The target was the ferredoxin subunit of a non-heme iron oxygenase from Burkholderiaceae.

Target sequence: MTEQRRQVATLDQVEEGETLRVELGDNALCLYRIQGEVYATDDLCTHGQASLADGLIIDGALIECPLHEGAFDIRTGAPARAPCKLALKRYAVHVEDDAVFVEL

Starting nanobody, numbered sequentially along its chain: EVQLVESGGGLVQPGGSLTLSCAASGFTFSLAVMAWYRQAPGKKRELVAGVSLSGYTRYMDSVKGRFTISRDNAKNSVYLQMNSLRAEDTAVYYCAAKELGFGGFKYWGQGTLVTVSS

Computed backbone of the complex, before any changes:
């Protein structure tokens, strides 16, 4: 374990195709579950002040921002659709038993 | 008060079709992500299909090519066209809506039963 690894959820809190917002002090993360795998990014859209957990995971493993309908690739964090131009910060995710950990 | 009211469920033969409807009120429908979930007896509720504000969609793998989600903002309604139905599609189907700032699906309907049986 690294010093920065922190449990943020249990696996049953984030089901297939769902988002989960996790508050961490002044920040929030968005968790995603796609084809059994859990991913994590910052929850705040880089284009505007919108929570990505309020968006929809759409086909192609993209998360759509609910405010301006831009999108990001969930697995890489890369912007995939205008107006989003800046990548999301991604976090490494580790699942141990039913616990979901994120490297901060 | 927010209401989501599902309709269109029933008994259908394998290979048959059904259209589910969900009428929504009490929130700004055009600004909500809408979805259909289902729950079979003894199983967890699962996301079947979702549709964004802009009309982009998501489908669970087992329903791709058979089910189509759509929305009509003028009627505050979301639909699920279900074709080529199979026994494993038997479940209670729920309409759900995300509210901005909640971080997930906040509003849920009471469900409509779909039974696929010969």
């Amino acid at each position: 374990m690294t010093e920065q690894r922190r449990q943020v959820a249990t696996l049953d809190q984030v089901e297939e195709g769902e988002t989960l917002r996790v508050e961490l002090g002044d920040n929030a993360l968005c968790l995603y579950r796609i084809q059994g795998e859990v991913y994590a990014t910052d929850d705040l859209c880089t284009h505007g002040q919108a929570s990505l957990a309020d968006g929809l995971i759409i086909d192609g493993a993209l998360i759509e921002c609910p405010l301006h309908e831009g999108a990001f690739d969930i697995r890489t964090g890369a912007p995939a659709r205008a107006p989003c131009k800046l990548a999301l910060k991604r976090y490494a995710v580790h699942v141990e038993d039913d616990a979901v950990f994120v490297e901060l | 008060e927010v209401q989501l009211v599902e309709s269109g469920g029933g008994l259908v033969q394998p290979g048959g079709s059904l259209t589910l409807s969900c009428a929504a009120s009490g929130f700004t429908f055009s600004l909500a992500v809408m979805a259909w979930y289902r729950q079979a007896p003894g199983k967890k509720r699962e996301l079947v299909a979702g549709v964004s504000l802009s009309g982009y969609t998501r489908y669970m793998d087992s329903v791709k090519g058979r089910f189509t989600i759509s929305r009509d903002n003028a009627k505050n309604s979301v639909y699920l066209q279900m074709n080529s139905l199979r026994a494993e599609d038997t479940a209670v189907y729920y309409c759900a809506a995300k509210e901005l700032g909640f971080g997930g699906f906040k509003y849920w309907g009471q469900g409509t039963l779909v039974t696929v049986s010969s």

All structures and effects on binding described here came from computation, not measurement.

## Round 1

Valine in place of the binder's Tyr56 (CDR2), with arginine in place of Gly103 (CDR3), was predicted to weaken binding greatly. Tyr56 had rested against target Ile58 and Arg81, and the Gly103 backbone had hydrogen-bonded to target Asp54. The variant could not be placed reliably, leaving the cause unclear, and the starting design remained the incumbent.

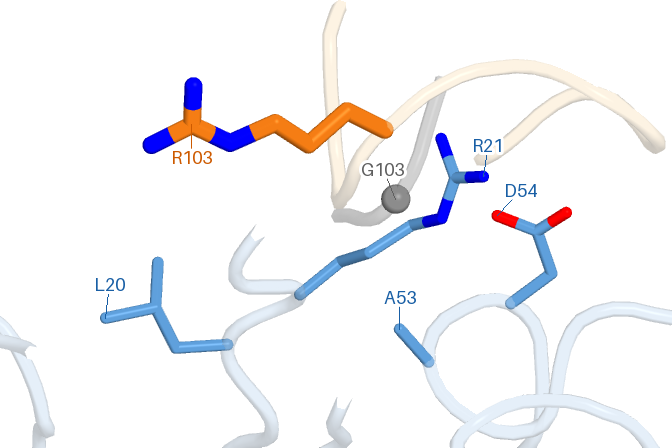
Arginine (orange) in place of Gly103 (gray), with target Leu20, Arg21, Ala53 and Asp54 in blue. Each close-up shows one of several predicted models, with close polar atoms joined by dashes; the text follows the consensus of the predictions, so the two can differ.

## Round 2

Arginine in place of Ser54 (CDR2) and aspartate in place of Leu100 (CDR3) had a strongly negative predicted effect. Ser54 had hydrogen-bonded to target Glu64, and Leu100 had lain against target Pro66. No dependable complex emerged, but crowding a small polar site or bringing charge to a nonpolar one could have been responsible.

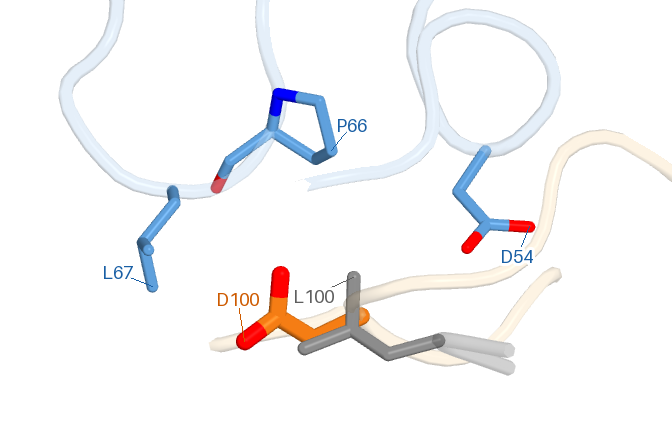
Aspartate in place of Leu100, overlaid on the incumbent's pose, with target Asp54, Pro66 and Leu67.

## Round 3

With tryptophan in place of Val51 (CDR2) and lysine in place of Gly101 (CDR3), the nanobody was predicted to bind much worse. Val51 had only grazed target Leu56, whereas the Gly101 backbone had hydrogen-bonded to target Arg21 and Asp54. The variant's placement was uncertain; either larger side chain may have distorted its loop.

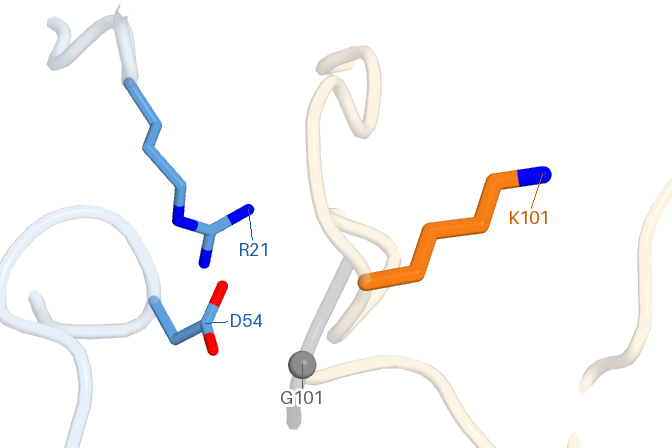
Lysine in place of Gly101, with target Arg21 and Asp54.

## Round 4

Leucine in place of Phe102 and phenylalanine in place of Gly103, both in CDR3, were predicted to strengthen binding, and this variant became the incumbent. Phe103 kept the backbone hydrogen bond to target Asp54 and added packing against target Arg21, Ser51 and Asp54. Binder Leu100 also gained contact with target Leu67, while position 102 stayed peripheral. The new ring plausibly covered surface that glycine had left bare, though the replacements were not tested separately.

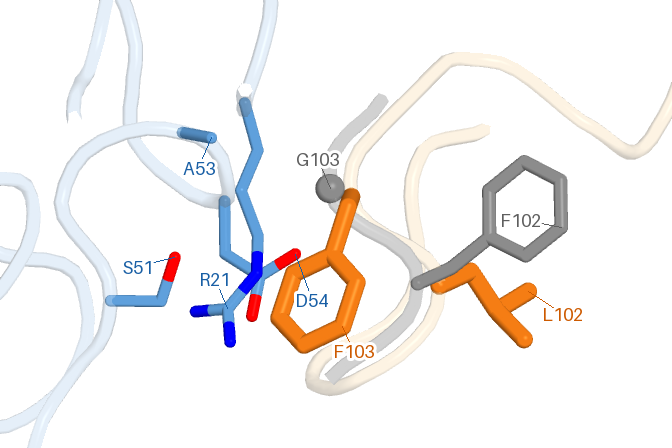
Phenylalanine in place of Gly103 and leucine in place of Phe102, with target Arg21, Ser51 and Asp54.

## Round 5

Tryptophan in place of Val51 (CDR2), paired with threonine in place of Lys98 (CDR3), was expected to hurt badly. Lys98 had hydrogen-bonded to target Thr19 and the backbone of target Ala53 and Gly55. Threonine is probably too short to reach those partners, although there was no trustworthy pose to check, and the tryptophan may have contributed.

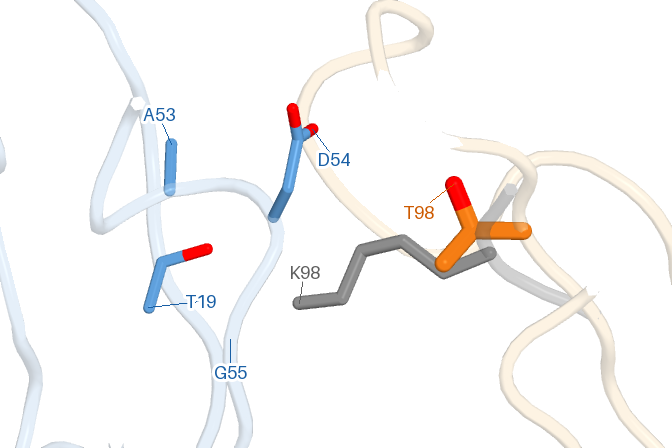
Threonine in place of Lys98, with target Thr19, Ala53, Asp54 and Gly55.

## Round 6

The predicted effect of glycine in place of Tyr56 (CDR2) and leucine in place of Glu99 (CDR3) was positive, and both were carried forward. Glycine gave up the tyrosine's packing against target Ile58 and Arg81, while position 99 only skimmed target Asp54 before and after. The contacts did not explain the gain. Removing a negative charge near an acidic surface was one possible reason.

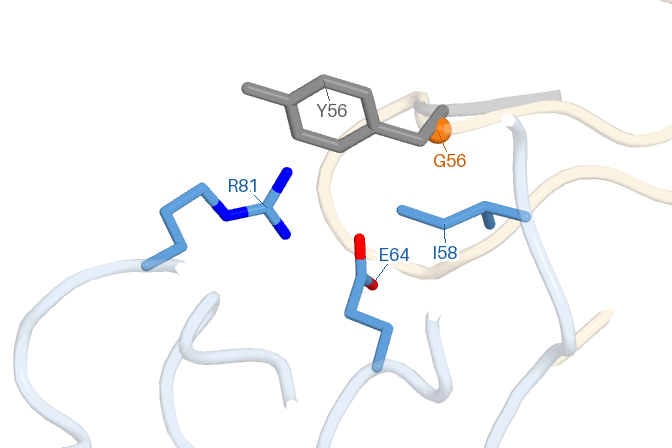
Glycine in place of Tyr56, with target Ile58, Glu64 and Arg81.

## Round 7

In CDR2, aspartate in place of Gly50 and tyrosine in place of Val51 were predicted to weaken binding severely. Both original residues had made only glancing contact with target Leu56. The variant had no reliable pose, perhaps because charge and bulk were hard to accommodate beside that hydrophobic residue.

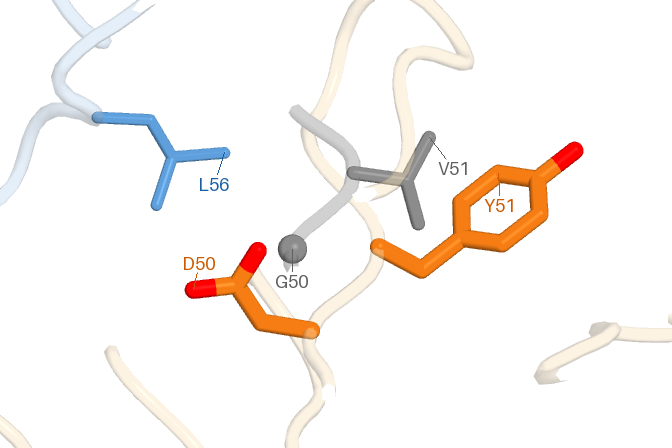
Aspartate in place of Gly50 and tyrosine in place of Val51, with target Leu56.

## Round 8

A variant with threonine in place of Ser52 (CDR2) and histidine in place of Leu100 (CDR3) was predicted to bind worse. Threonine kept the hydrogen bond to target Glu64, and histidine added one to the backbone of target Ser51. However, packing was lost between binder Leu47 and target Gly17, and between binder Phe103 and target Asp54. The new polar contact may have come at the expense of fit elsewhere.

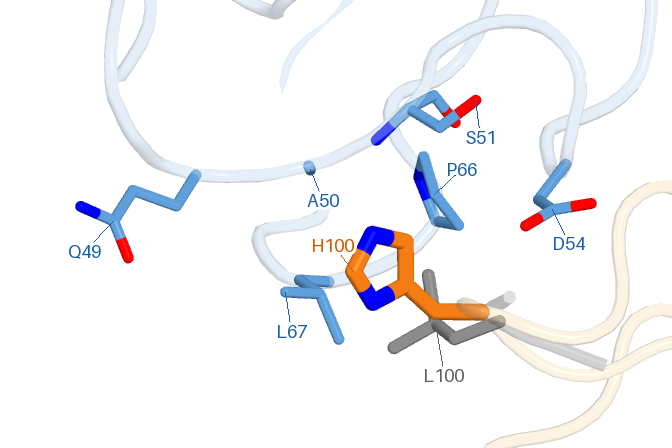
Histidine in place of Leu100, with target Ala50, Ser51, Pro66 and Leu67.

## Round 9

Tyrosine in place of Gly56 (CDR2) and isoleucine in place of Gly101 (CDR3) had a large negative predicted effect. The Gly101 backbone had bonded to target Asp54, and the variant could not be positioned with confidence. Since earlier incumbents had accommodated Tyr56, suspicion fell on the branched isoleucine, which may have restricted the loop's shape.

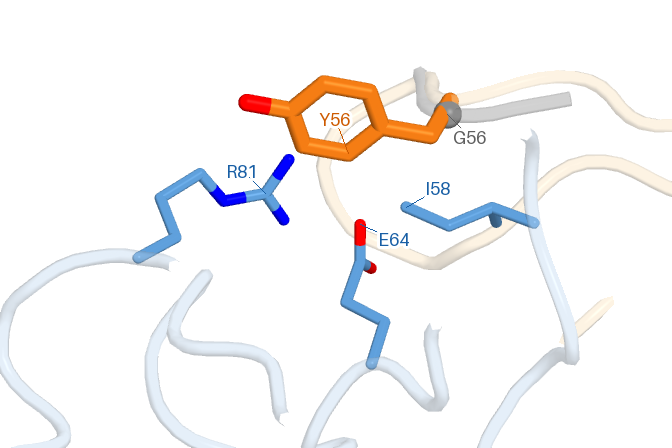
Tyrosine in place of Gly56, overlaid on the incumbent's pose, with target Ile58, Glu64 and Arg81.

## Round 10

Two CDR3 replacements, histidine in place of Lys98 and arginine in place of Phe103, were expected to hurt greatly. Histidine touched target Leu56 but lost the lysine's hydrogen bonds. Arg103 formed a salt bridge with target Glu23, yet sat close to the like charge of target Arg21. The binder shifted, separating its framework residues Tyr37 and Lys44 from target Glu18 and Glu15.

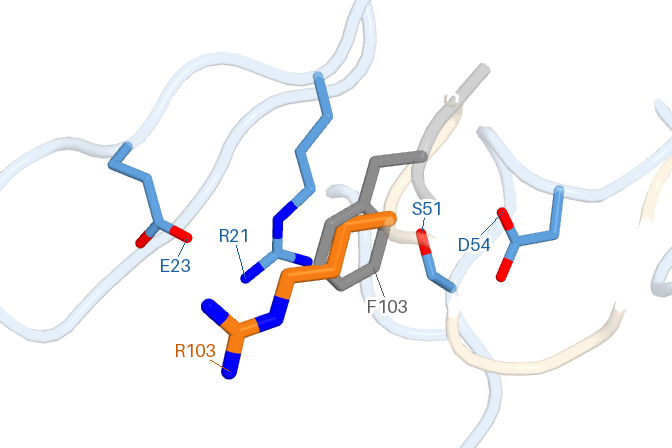
Arginine in place of Phe103, with target Arg21, Glu23, Ser51 and Asp54.

## Round 11

Much weaker binding was predicted for valine in place of Leu100 and phenylalanine in place of Leu102, both in CDR3. Leu100 had nestled against target Ala50, Pro66 and Leu67, a patch that the shorter valine scarcely reached. Position 102 stayed marginal. The pose moved and the framework links to target Glu15 and Glu18 broke, possibly because the loop had lost a hydrophobic anchor.

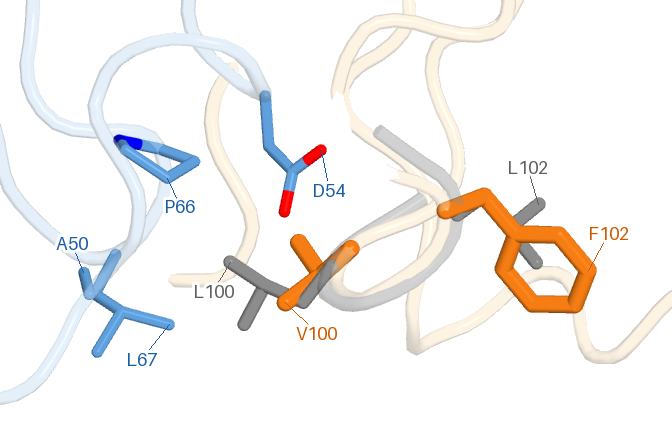
Valine in place of Leu100 and phenylalanine in place of Leu102, with target Ala50, Asp54, Pro66 and Leu67.

## Round 12

Isoleucine in place of Leu102 and proline in place of Phe103 had a negative predicted effect. Contact at position 102 remained faint. Proline lost the aromatic ring's packing and, having no backbone amide hydrogen, could not donate the bond to target Asp54. A new backbone bond from binder Tyr59 to target Asp59 apparently did not compensate.

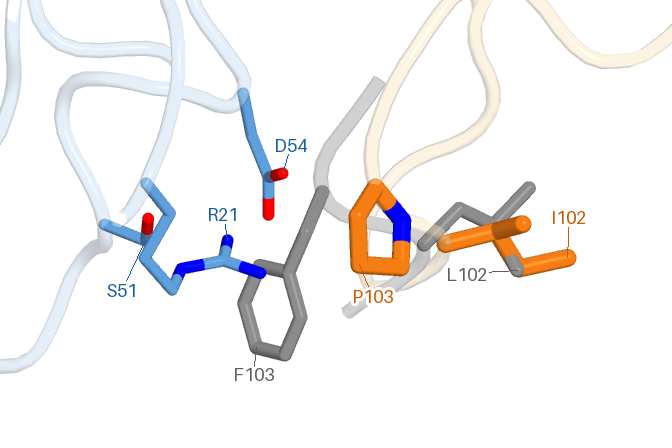
Proline in place of Phe103 and isoleucine in place of Leu102, with target Arg21, Ser51 and Asp54.

## Round 13

With threonine in place of Ser54 (CDR2) and phenylalanine in place of Leu100 (CDR3), the design was predicted to bind worse. Threonine preserved the hydrogen bond to target Glu64. Phenylalanine kept contact with target Leu67 but lost Ala50 and Pro66, suggesting that shape mattered at this patch as well as hydrophobicity.

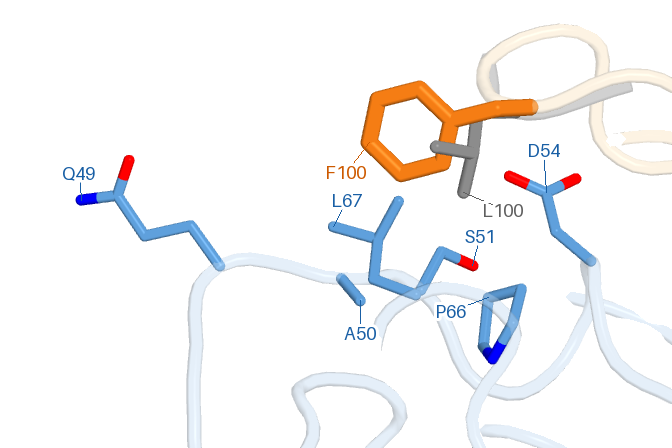
Phenylalanine in place of Leu100, with target Ala50, Pro66 and Leu67.

## Round 14

Aspartate in place of Gly50 and phenylalanine in place of Arg58, both in CDR2, were predicted to weaken binding sharply. Arg58 had formed a salt bridge with target Glu16 and lain along target Gly17 and Ile57. No credible pose was found. Both replacements made the binder more negative, which probably suited this acidic surface poorly.

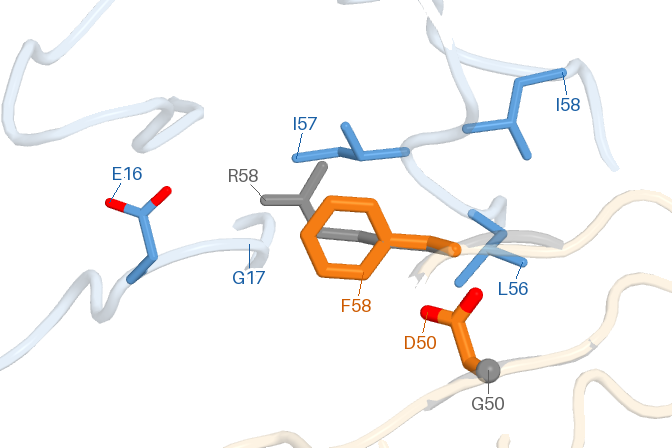
Phenylalanine in place of Arg58 and aspartate in place of Gly50, overlaid on the incumbent's pose, with target Glu16, Gly17, Leu56 and Ile57.

## Round 15

The predicted effect of glutamine in place of Leu102 and methionine in place of Phe103 was strongly negative. Methionine retained contact with target Arg21 and the backbone bond to target Asp54, but no longer packed against target Ser51 or Asp54. Binder Lys98 also lost its bond to target Thr19. A flexible chain may have supported CDR3 less well than a flat ring.

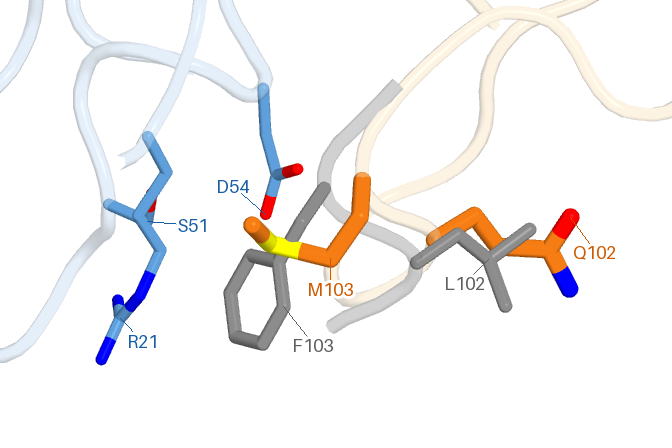
Methionine in place of Phe103 and glutamine in place of Leu102, with target Arg21, Ser51 and Asp54.

## Round 16

Glycine in place of Leu99 and alanine in place of Gly101 were expected to hurt substantially. Position 99 remained at the fringe, but Ala101 lost the backbone bond to target Asp54. The binder shifted and its framework let go of target Glu15 and Glu18. Relocating the flexible glycine may have reshaped CDR3.

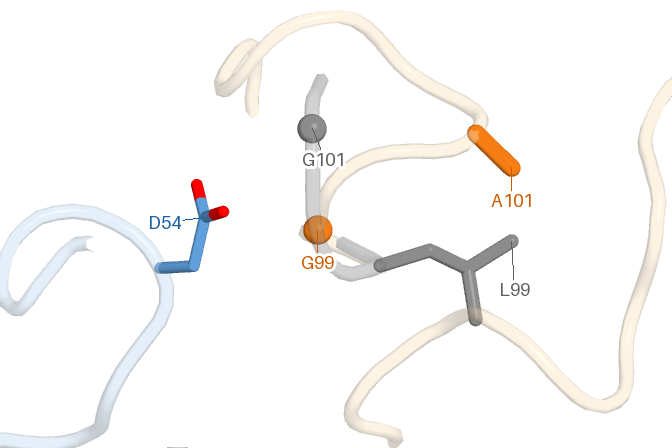
Glycine in place of Leu99 and alanine in place of Gly101, with target Asp54.

## Round 17

Given glutamine in place of Ser52 (CDR2) and aspartate in place of Leu102 (CDR3), the nanobody was predicted to bind far worse. Ser52 had fitted against target Leu56 while bonding to target Glu64. The new arrangement was unresolved; glutamine may have been too long, or aspartate repelled by target Asp54.

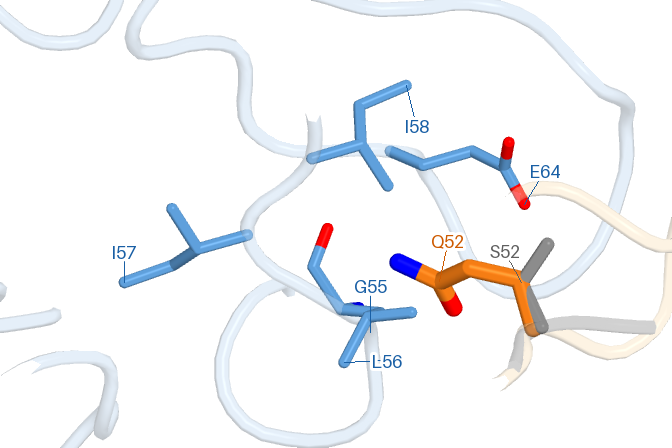
Glutamine in place of Ser52, overlaid on the incumbent's pose, with target Leu56, Ile58 and Glu64.

## Round 18

Glutamate in place of Leu99 and glycine in place of Phe103 restored two starting residues in CDR3, with a large negative predicted effect. The backbone bond to target Asp54 survived, but the ring's packing vanished and a negative charge returned nearby. This supported keeping Leu99 and Phe103 together, without separating their contributions.

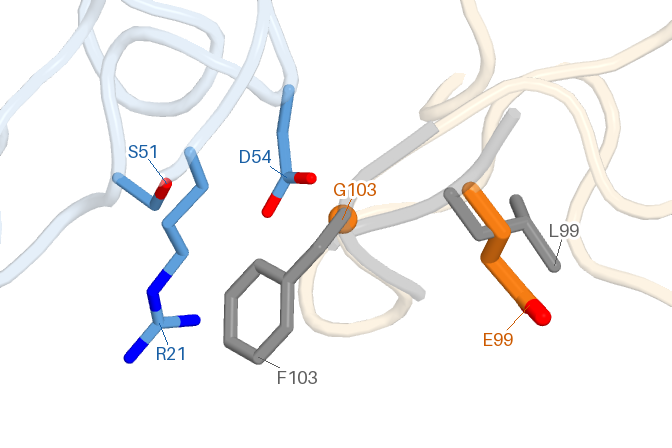
Glycine in place of Phe103 and glutamate in place of Leu99, with target Arg21, Ser51 and Asp54.

## Round 19

Arginine in place of Leu53 (CDR2) and glutamate in place of Gly104 (CDR3) were predicted to weaken binding greatly. Leu53 had merely brushed target Glu64 and Pro66, as Gly104 had target Asp54. These slight contacts explained little, and the variant lacked a dependable pose, though another acid near Asp54 was a plausible liability.

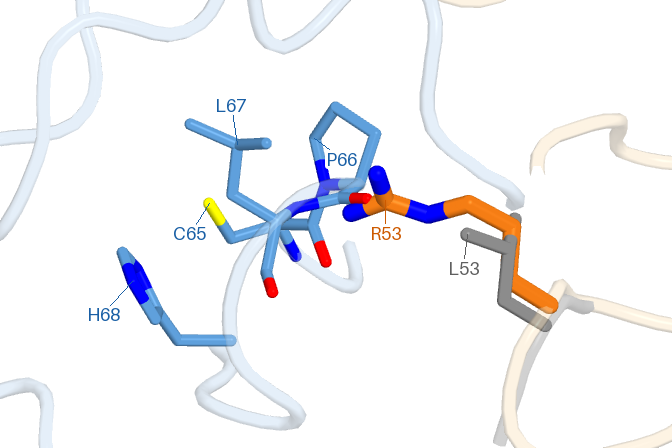
Arginine in place of Leu53, overlaid on the incumbent's pose, with target Cys65, Pro66, Leu67 and His68.

## Final design

The best design was the incumbent from round 6, carrying Gly56, Leu99, Leu102 and Phe103. It was predicted to bind far better than the start, with moderate confidence in the modelled interface.

Final sequence: EVQLVESGGGLVQPGGSLTLSCAASGFTFSLAVMAWYRQAPGKKRELVAGVSLSGGTRYMDSVKGRFTISRDNAKNSVYLQMNSLRAEDTAVYYCAAKLLGLFGFKYWGQGTLVTVSS

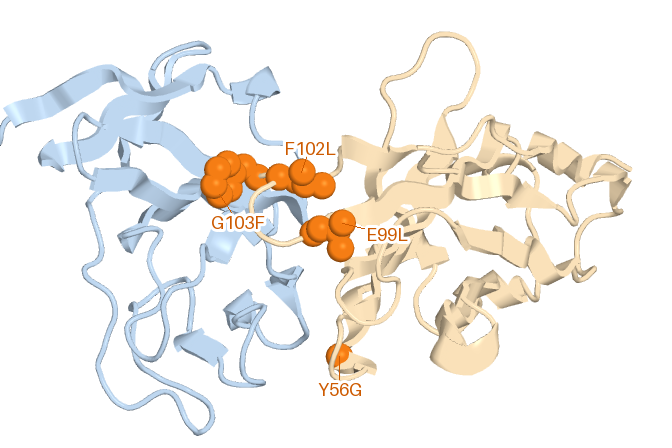
The final complex, with the target pale blue, the binder pale orange and side chains that differ from the start as orange spheres.

The predictions favored a CDR3 fitted around target Asp54: a long hydrogen-bond donor at Lys98, leucine at 100 against target Ala50, Pro66 and Leu67, glycine at 101 offering its backbone, and an aromatic ring at 103 against target Arg21 and Ser51. In CDR2 they favored small hydroxyl side chains at 52 and 54 for target Glu64, and a positive Arg58 for target Glu16. Binder Val33, Tyr37, Lys44 and Leu47 completed the interface but were never varied.

The predictions argued against acids at binder positions 50, 99, 100, 102 and 104, aromatic bulk at 51, and replacing Gly101 or Phe103. Added positive charge was no general remedy, despite the acidic site. Because every round paired two replacements, these preferences for individual positions remained inferences.